Shaping a nanobody against an NrdH-like glutaredoxin

The site on this NrdH-like glutaredoxin posed a problem of mixed chemistry. Hydrophobic side chains lay among polar and charged groups, so a binder had to cover the former without stripping the latter of water and leaving them unpaired. All structures here were computed, and each verdict reflects a predicted score for the interface, not a measured affinity.

The target sequence was: MLYEPLMTVYTKPADAVPVCQQCNATKRKLDQLQKDGKLAMYVSIDVTDPANAHVLEMLEARGVRQTPYVIVTQEKGGEGTTELDAWGGYIPDKLVEWAR

The starting nanobody was: EVQLVESGGGLVQPGGSLRLSCAASDYTVSTNPNGWYRQAPGKGREFVAAIQWSGSTNYADSVKGRFTISRDNSKNTVYLQMNSLRAEDTAVYYCAAYVGGVPATRYWGQGTQVTVSS

Structure prediction before any mutation:
């Protein structure tokens, strides 16, 4: 059984200093897609939260130093999770592609 | 290990209300996203509601205005208040938790049955 693809957004909060404009644009687009009924769920992870310090280390180990960073995964029931796509920065066409 | 235990399901008449609870252990609801999904017999699991760590909420169109997701950080519990229930809300309701990592890991509870019937 395959679940719908899930976008996980590694991001800074809206009040970050310096501001992460691409983070904010990404969240605005995702929220609009949800409001329009085109996206059910996305997960946002605040990389500046001390509780998420290990997430930032894992991103760095993957060679990722940029926010926003998005990973698209698909869960196969009982079989684990497959990564389908990943990108850095604000890419609205990819957000629209994976919204569903 | 993350454990999610749903409760509060049952049999209710159309127009009635139920409050579902999802008690979490080894997982902090105040710093991680949570969601509610449901699965009717013979159908796929569908999204119902979500709450982000920021407190922002989102709902499926079919439940907007009737269902409310919330959390109580002191009890480490997420809730789904379901009002104006209809027969089509009949399903097993699952709590989902999303734990940070690369990629994030989703955990499911065991589910709680909600049956809306005359």
């Amino acid at each position: 059984m395959l679940y719908e693809p899930l976008m996980t957004v590694y991001t800074k909060p809206a009040d970050a200093v310096p501001v992460c404009q691409q983070c904010n644009a990404t969240k605005r687009k995702l929220d609009q897609l949800q409001k329009d009924g085109k996206l059910a769920m996305y997960v946002s992870i605040d990389v500046t939260d001390p509780a998420n310090a290990h997430v930032l280390e894992m991103l760095e180990a993957r060679g990722v130093r940029q926010t926003p960073y998005v990973i698209v995964t698909q869960e196969k029931g009982g079989e684990g999770t497959t990564e389908l796509d990943a990108w850095g920065g604000y890419i609205p066409d990819k957000l629209v592609e994976w919204a569903r | 290990e993350v454990q999610l235990v749903e409760s509060g399901g049952g049999l209710v008449q159309p127009g009635g209300s139920l409050r579902l609870s999802c008690a979490a252990s080894d997982y902090t609801v105040s710093t991680n996203p949570n969601g509610w999904y449901r699965q009717a017999p013979g159908k796929g699991r569908e999204f119902v509601a979500a709450i982000q760590w920021s407190g922002s909420t989102n709902y499926a169109d079919s439940v907007k205005g009737r269902f409310t997701i919330s959390r109580d950080n002191s009890k480490n519990t997420v809730y789904l208040q379901m009002n104006s229930l209809r027969a089509e809300d009949t399903a097993v309701y699952y709590c989902a938790a999303y734990v940070g990592g690369v990629p994030a890991t989703r955990y499911w509870g065991q589910g709680t049955q909600v049956t809306v019937s005359s």

Numbering is sequential along each chain and follows no antibody scheme. Each candidate was made from and compared with the template, the best design up to that point. All swaps were in the binder.

The first candidate changed Y to N at position 98, G to F at 101 and V to I at 102, all in CDR3. Y98 had rested on target L6, M41 and V43, G101 had made a backbone hydrogen bond to target Y10, and V102 had contacted target Y10, M58 and L59. Predicted binding was far weaker. No reliable pose emerged to explain why.

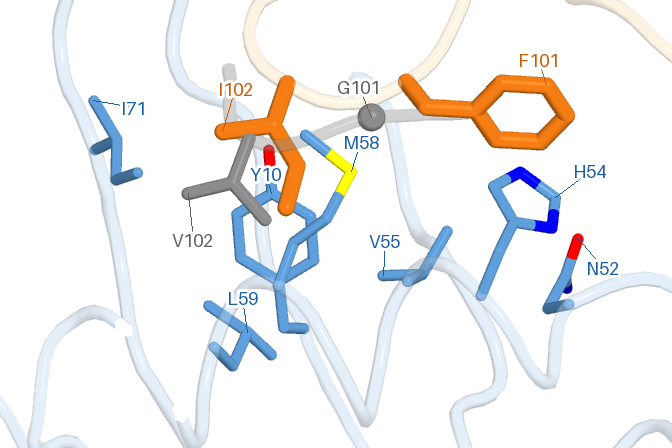
V to I at 102 and G to F at 101, with old side chains gray, new ones orange, and target residues including Y10, M58 and L59 blue. Each close-up shows one of several predicted models, with close polar atoms joined by dashes; the text follows the consensus of the predictions, so the two can differ.

In CDR2, W to L at position 53 accompanied N to F at 58. W53 had hydrogen-bonded to target S44 and touched D46, while N58 had met target Q34 and the A40 backbone. This candidate was superior by the score and became the template. L53 found no lasting partner, but F58 lay against target Q34 and K35, perhaps burying their aliphatic portions.

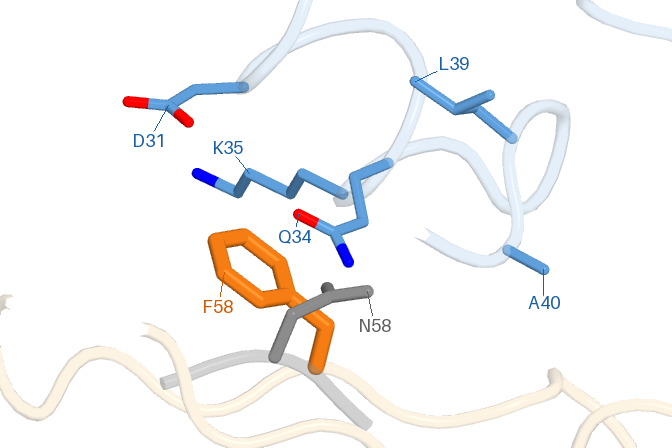
N to F at 58, beside target Q34, K35 and A40.

Next came F to Y at position 58 and G to N at 101, whose old residues had touched target Q34 and K35, and Y10, respectively. Predicted binding was essentially unchanged, and the template stayed. Those contacts all persisted, suggesting room for both swaps.

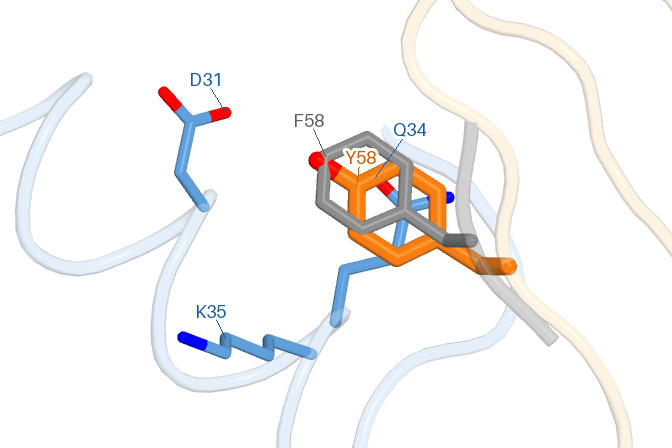
F to Y at 58, beside target D31, Q34 and K35.

V to M at position 102 and P to Q at 103 replaced the valine on target Y10, M58 and L59 and the proline on target T73. The pair underperformed in silico. M102 touched target H54 and M58, and Q103 reached target T81. The longer chains may have fitted the original niche poorly.

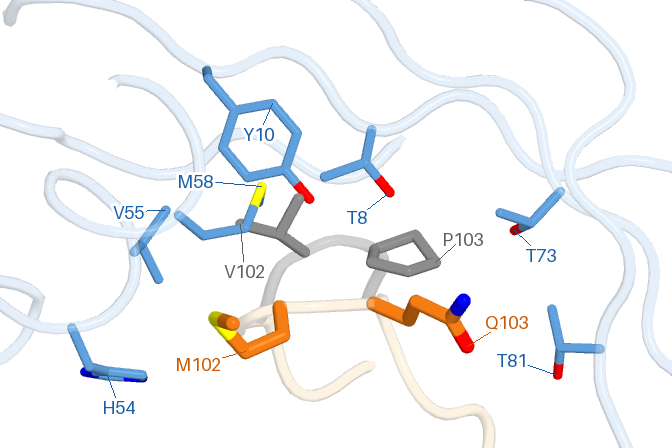
V to M at 102 and P to Q at 103, near target Y10, M58, T73 and T81.

G to A at position 101 and P to L at 103 altered the partners of target Y10 and T73. The result was inferior by the score. A101 touched target I45, L103 only grazed the surface, and binder V102 lost packing against target Y10 and L59, suggesting a displaced loop.

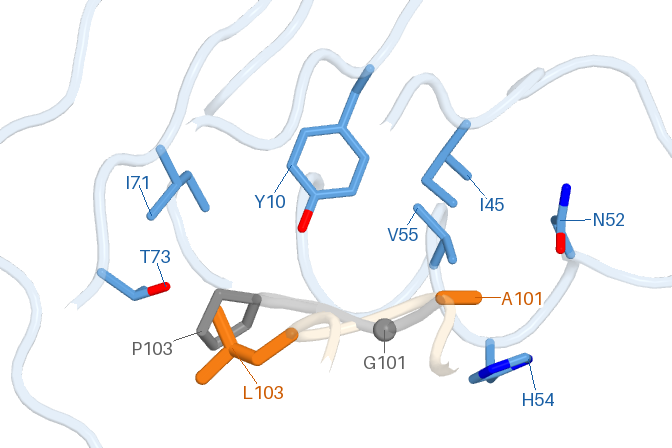
G to A at 101 and P to L at 103, near target Y10, I45 and T73.

F to N at position 58 was paired with G to R at 100. F58 had covered target Q34 and K35, whereas G100 had merely brushed target I45. Predicted binding was stronger, and both swaps were kept. N58 hydrogen-bonded to target Q34 and the A40 backbone, while R100 lay along target I45 and bonded to N52. Either set of contacts could have supplied the gain.

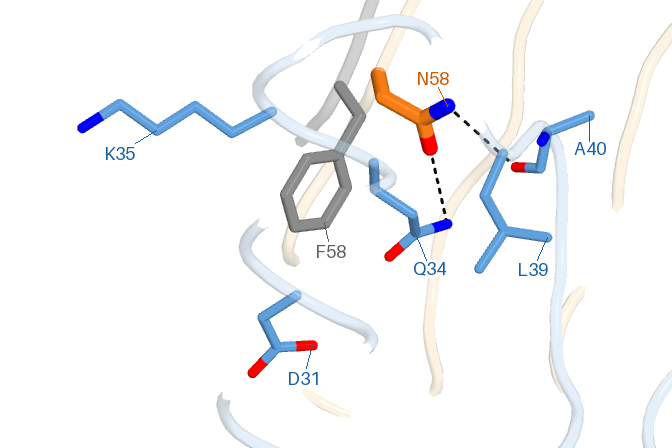
F to N at 58, beside target Q34, K35 and A40.

Q to R at position 52 came with L to E at 53. The glutamine had bonded to the target Y42 backbone, and the leucine had lacked a stable contact. The candidate outperformed the template in silico and replaced it. R52 kept that bond, packed against target Y42 and bonded to target Q34, while E53 skimmed target S44. Arginine's reach plausibly helped, though it was not tested alone.

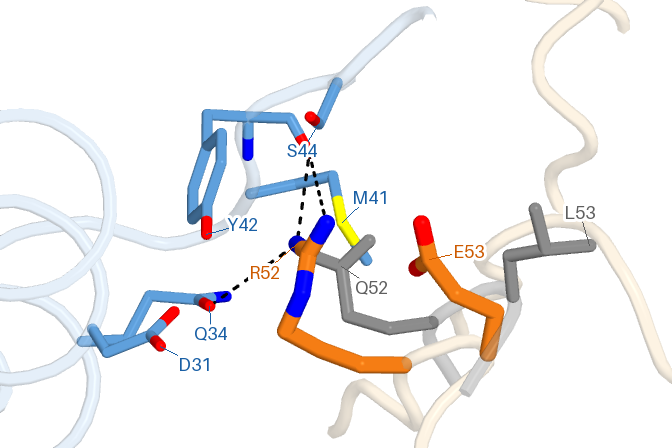
Q to R at 52 and L to E at 53, near target Q34, Y42 and S44.

R to N at position 52 and R to K at 100 exchanged one arginine contacting target Q34 and Y42 and another contacting target I45 and N52. Predicted binding was weaker. The asparagine held no consistent contact, and K100 kept only target I45. Lost hydrogen bonds were a likely cause.

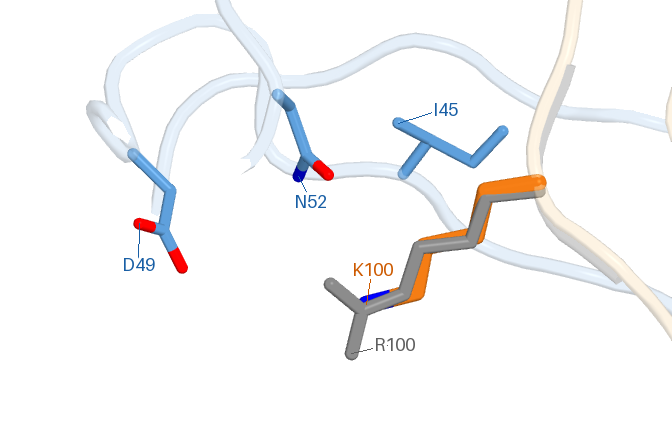
R to K at 100, beside target I45, D49 and N52.

Y to D at position 98 and P to G at 103 replaced the ring on target L6, M41 and V43 and the proline then on target I71 and T73. This candidate was far inferior by the score. D98 kept the same neighbors, while G103 only brushed target Y10 and I45. A carboxylate against hydrocarbon and a looser loop may both have been costly.

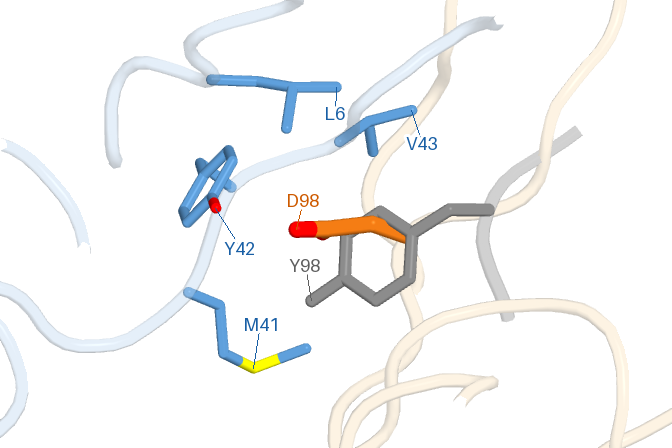
Y to D at 98, beside target L6, M41 and V43.

E to N at position 53 and G to A at 101 changed a residue grazing target S44 and the glycine bonded to target Y10. Predicted binding was much weaker. A101 kept the bond and N53 had no regular partner, but binder R52 lost target Y42. The contacts of the swapped residues did little to explain so large a drop.

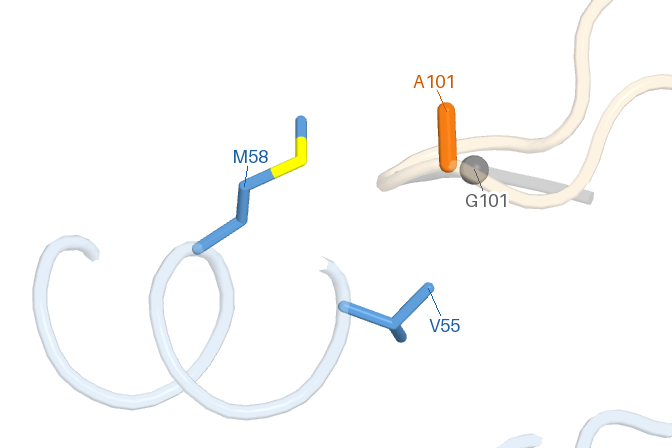
G to A at 101, near target V55 and M58.

Another candidate combined N to Q at position 34, R to Y at 52 and R to L at 106. The asparagine had brushed target M41, R52 had held target Q34 and Y42, and R106 had touched target Y3 and formed salt bridges with E4 and E75. It underperformed severely in silico. Its placement was too uncertain to assign a cause.

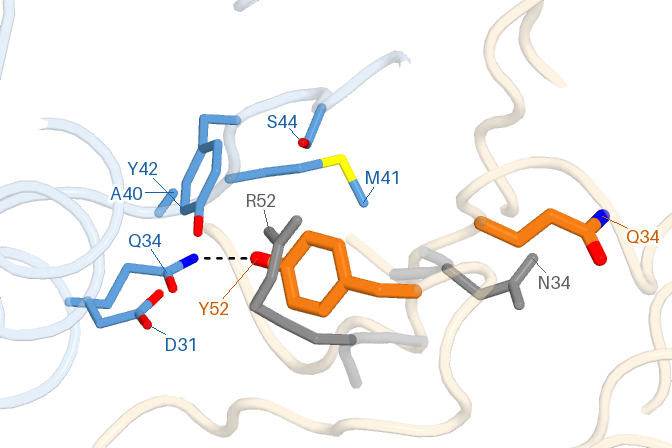
R to Y at 52 and N to Q at 34, near target D31, Q34, M41 and Y42.

R to K at position 52 and N to S at 58 replaced residues bonded to target Q34 and to the target backbone at Y42 and A40, respectively. By the score, the result was greatly inferior. K52 bonded to target Q34 and formed a salt bridge with D31, but S58 made only glancing contact. The new ion pair apparently could not offset the lost backbone bonds.

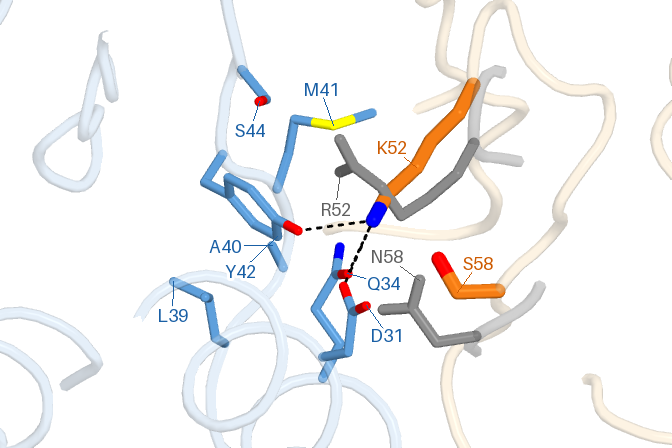
R to K at 52 and N to S at 58, near target D31, Q34, A40 and Y42.

R to Q at position 52 and G to V at 101 altered the partner of target Q34 and Y42 and that of target Y10. Predicted binding was far weaker. Q52 retained only the bond to the target Y42 backbone, while V101 kept target Y10 and added M58. Binder positions 52 and 58 both stopped bonding to target Q34, which may have contributed.

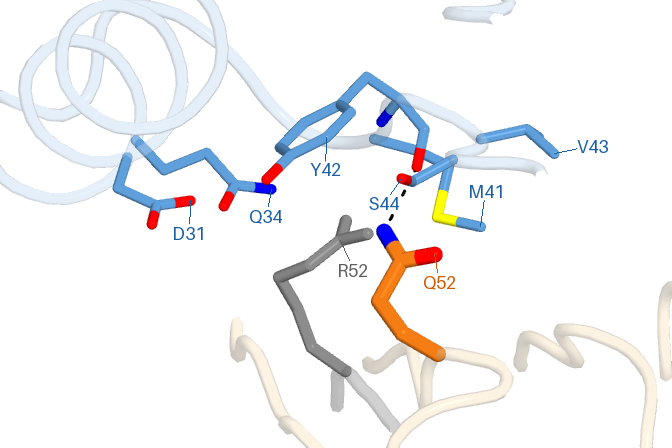
R to Q at 52, beside target D31, Q34 and Y42.

N to D at position 58 joined G to N at 101. N58 had bonded to target Q34 and A40, and G101 to target Y10. The pair underperformed by a wide margin in silico. N101 kept its bond, but D58 scarcely reached the target, and binder R52 lost target Y42. Since N101 had been tolerated earlier, aspartate, whose charged side chain cannot donate a hydrogen bond, was the likelier cause.

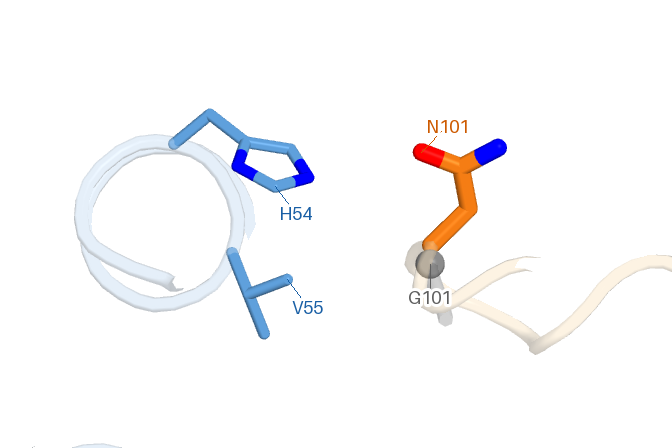
G to N at 101, near target H54 and V55.

Y to Q at position 98, R to Y at 100 and R to A at 106 came together. On the target, Y98 had contacted L6, M41 and V43; R100, I45 and N52; and R106, Y3, E4 and E75. The candidate was superior by the score and became the template. The pose shifted, with Q98 on target V43, Y100 across target V43, I45 and N52, and A106 on target M41. Binder framework residues Y37 and F47 also gained contacts. New packing may have outweighed the lost salt bridges, but no swap could be credited alone.

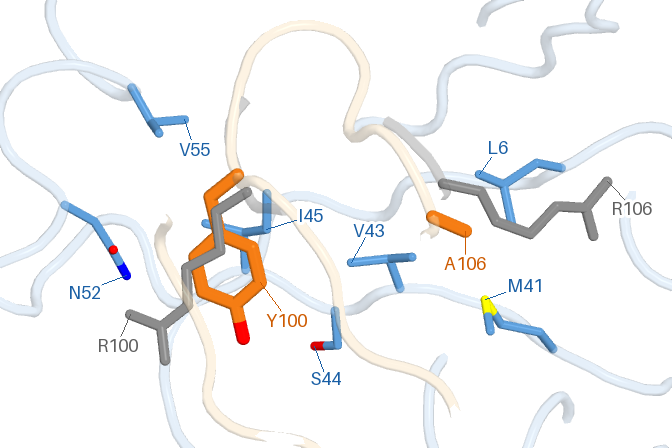
R to Y at 100 and R to A at 106, near target M41, V43, I45 and N52.

R to H at position 52, Q to K at 98 and P to Y at 103 followed. In the shifted pose, R52 had formed a salt bridge with target D31, while Q98 and P103 had touched target V43 and T73. Predicted binding was much weaker. K98 and Y103 gained hydrogen bonds to target Y42 and E83, but H52 hardly reached target D31, and binder G101 lost target Y10. Those losses probably dominated.

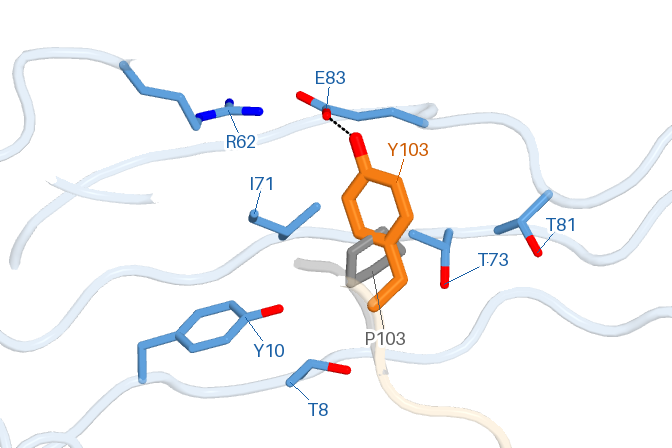
P to Y at 103, beside target I71, T73 and E83.

V to S at position 102 and A to V at 104 replaced the valine on target Y10, M58 and L59 and the alanine on target T8 and V43. The candidate was far inferior by the score. The pose moved, S102 made only faint contact, and V104 touched target T8 without alanine's backbone bond. Serine was perhaps too small and polar at one site, and valine too bulky at the other.

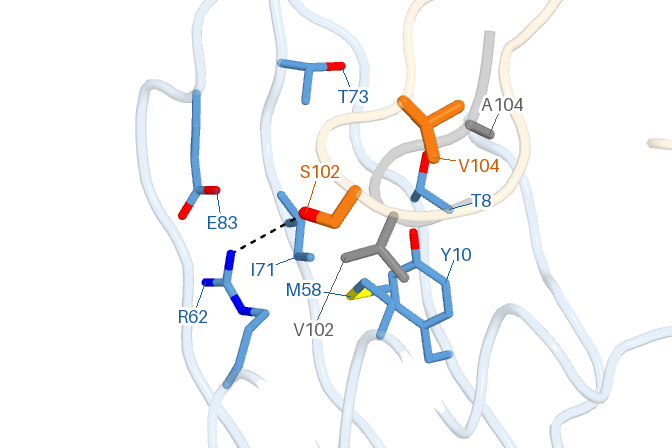
A to V at 104 and V to S at 102, near target T8, Y10 and M58.

Q to R at position 98 and Y to F at 100 changed the glutamine on target V43 and the tyrosine spanning target V43, I45 and N52. This combination underperformed heavily in silico. Without a dependable pose, contacts offered no explanation.

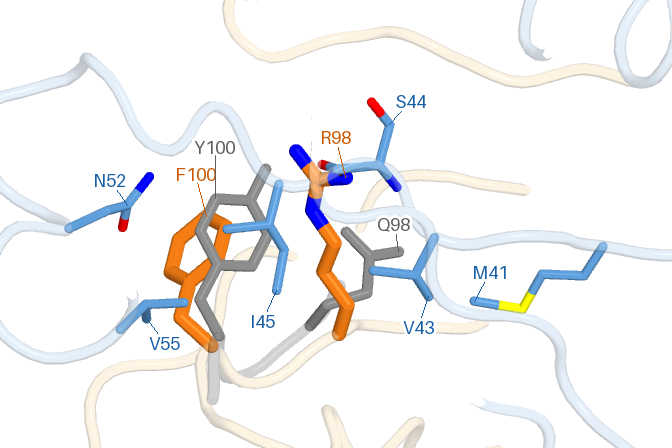
Y to F at 100 and Q to R at 98, near target V43, I45 and N52.

Y to E at position 100 and G to S at 101 replaced the ring on target V43, I45 and N52 and the glycine bonded to target Y10. Predicted binding was weaker. E100 made only a backbone hydrogen bond to target H54, and S101 touched the surface lightly. Lost packing and the missing bond to target Y10 were plausible causes.

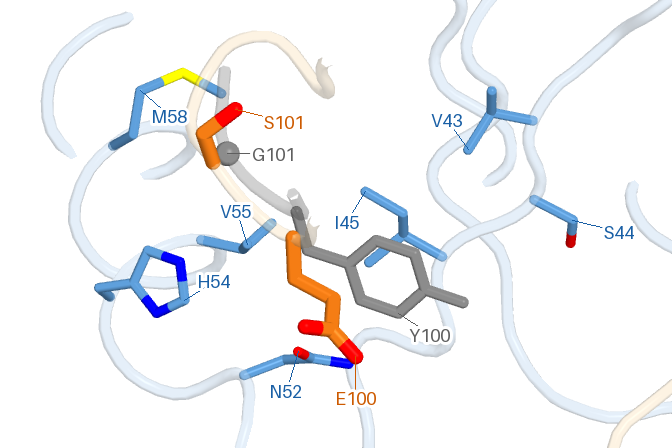
Y to E at 100 and G to S at 101, near target V43, I45 and H54.

The best design overall was the template carrying R52, E53, Q98, Y100 and A106, with position 58 restored to N. It was far superior to the start by the score, and its interface was predicted with confidence.

Its sequence was: EVQLVESGGGLVQPGGSLRLSCAASDYTVSTNPNGWYRQAPGKGREFVAAIRESGSTNYADSVKGRFTISRDNSKNTVYLQMNSLRAEDTAVYYCAAQVYGVPATAYWGQGTQVTVSS

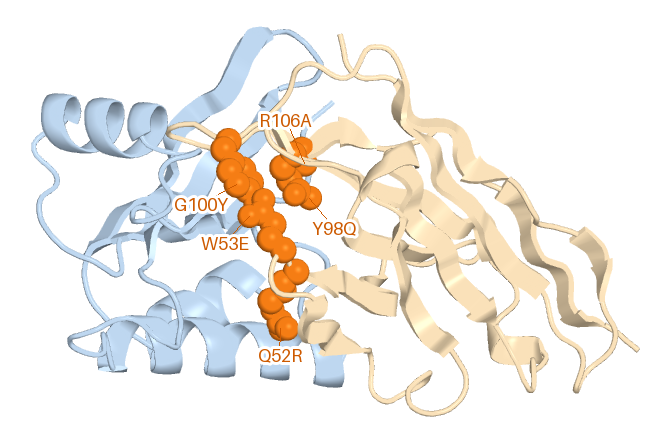
The final complex, with the target pale blue, the binder pale orange and side chains differing from the start as orange spheres.

Because swaps always came in groups, preferences at single positions remained inferences. The predictions favored a compact CDR3: glycine at 101 bonding through its backbone to target Y10, valine at 102 against target Y10, M58 and L59, proline at 103 on target T73, and alanine at 104 on target T8 and V43. They favored covering target M41, V43 and I45 with glutamine at 98, tyrosine at 100 and alanine at 106 together, flanked by binder framework aromatics Y37, F47 and W108. At the target's polar helix, they favored a long, positive arginine at 52 for target D31 and a neutral asparagine at 58 for target Q34 and the nearby backbone.

The predictions disfavored combinations that put a charge at 98, shortened R52, placed serine or aspartate at 58, or replaced Y100 with glutamate or phenylalanine. Changes from 101 to 104 likewise appeared only in inferior candidates, apart from one tolerated asparagine at 101.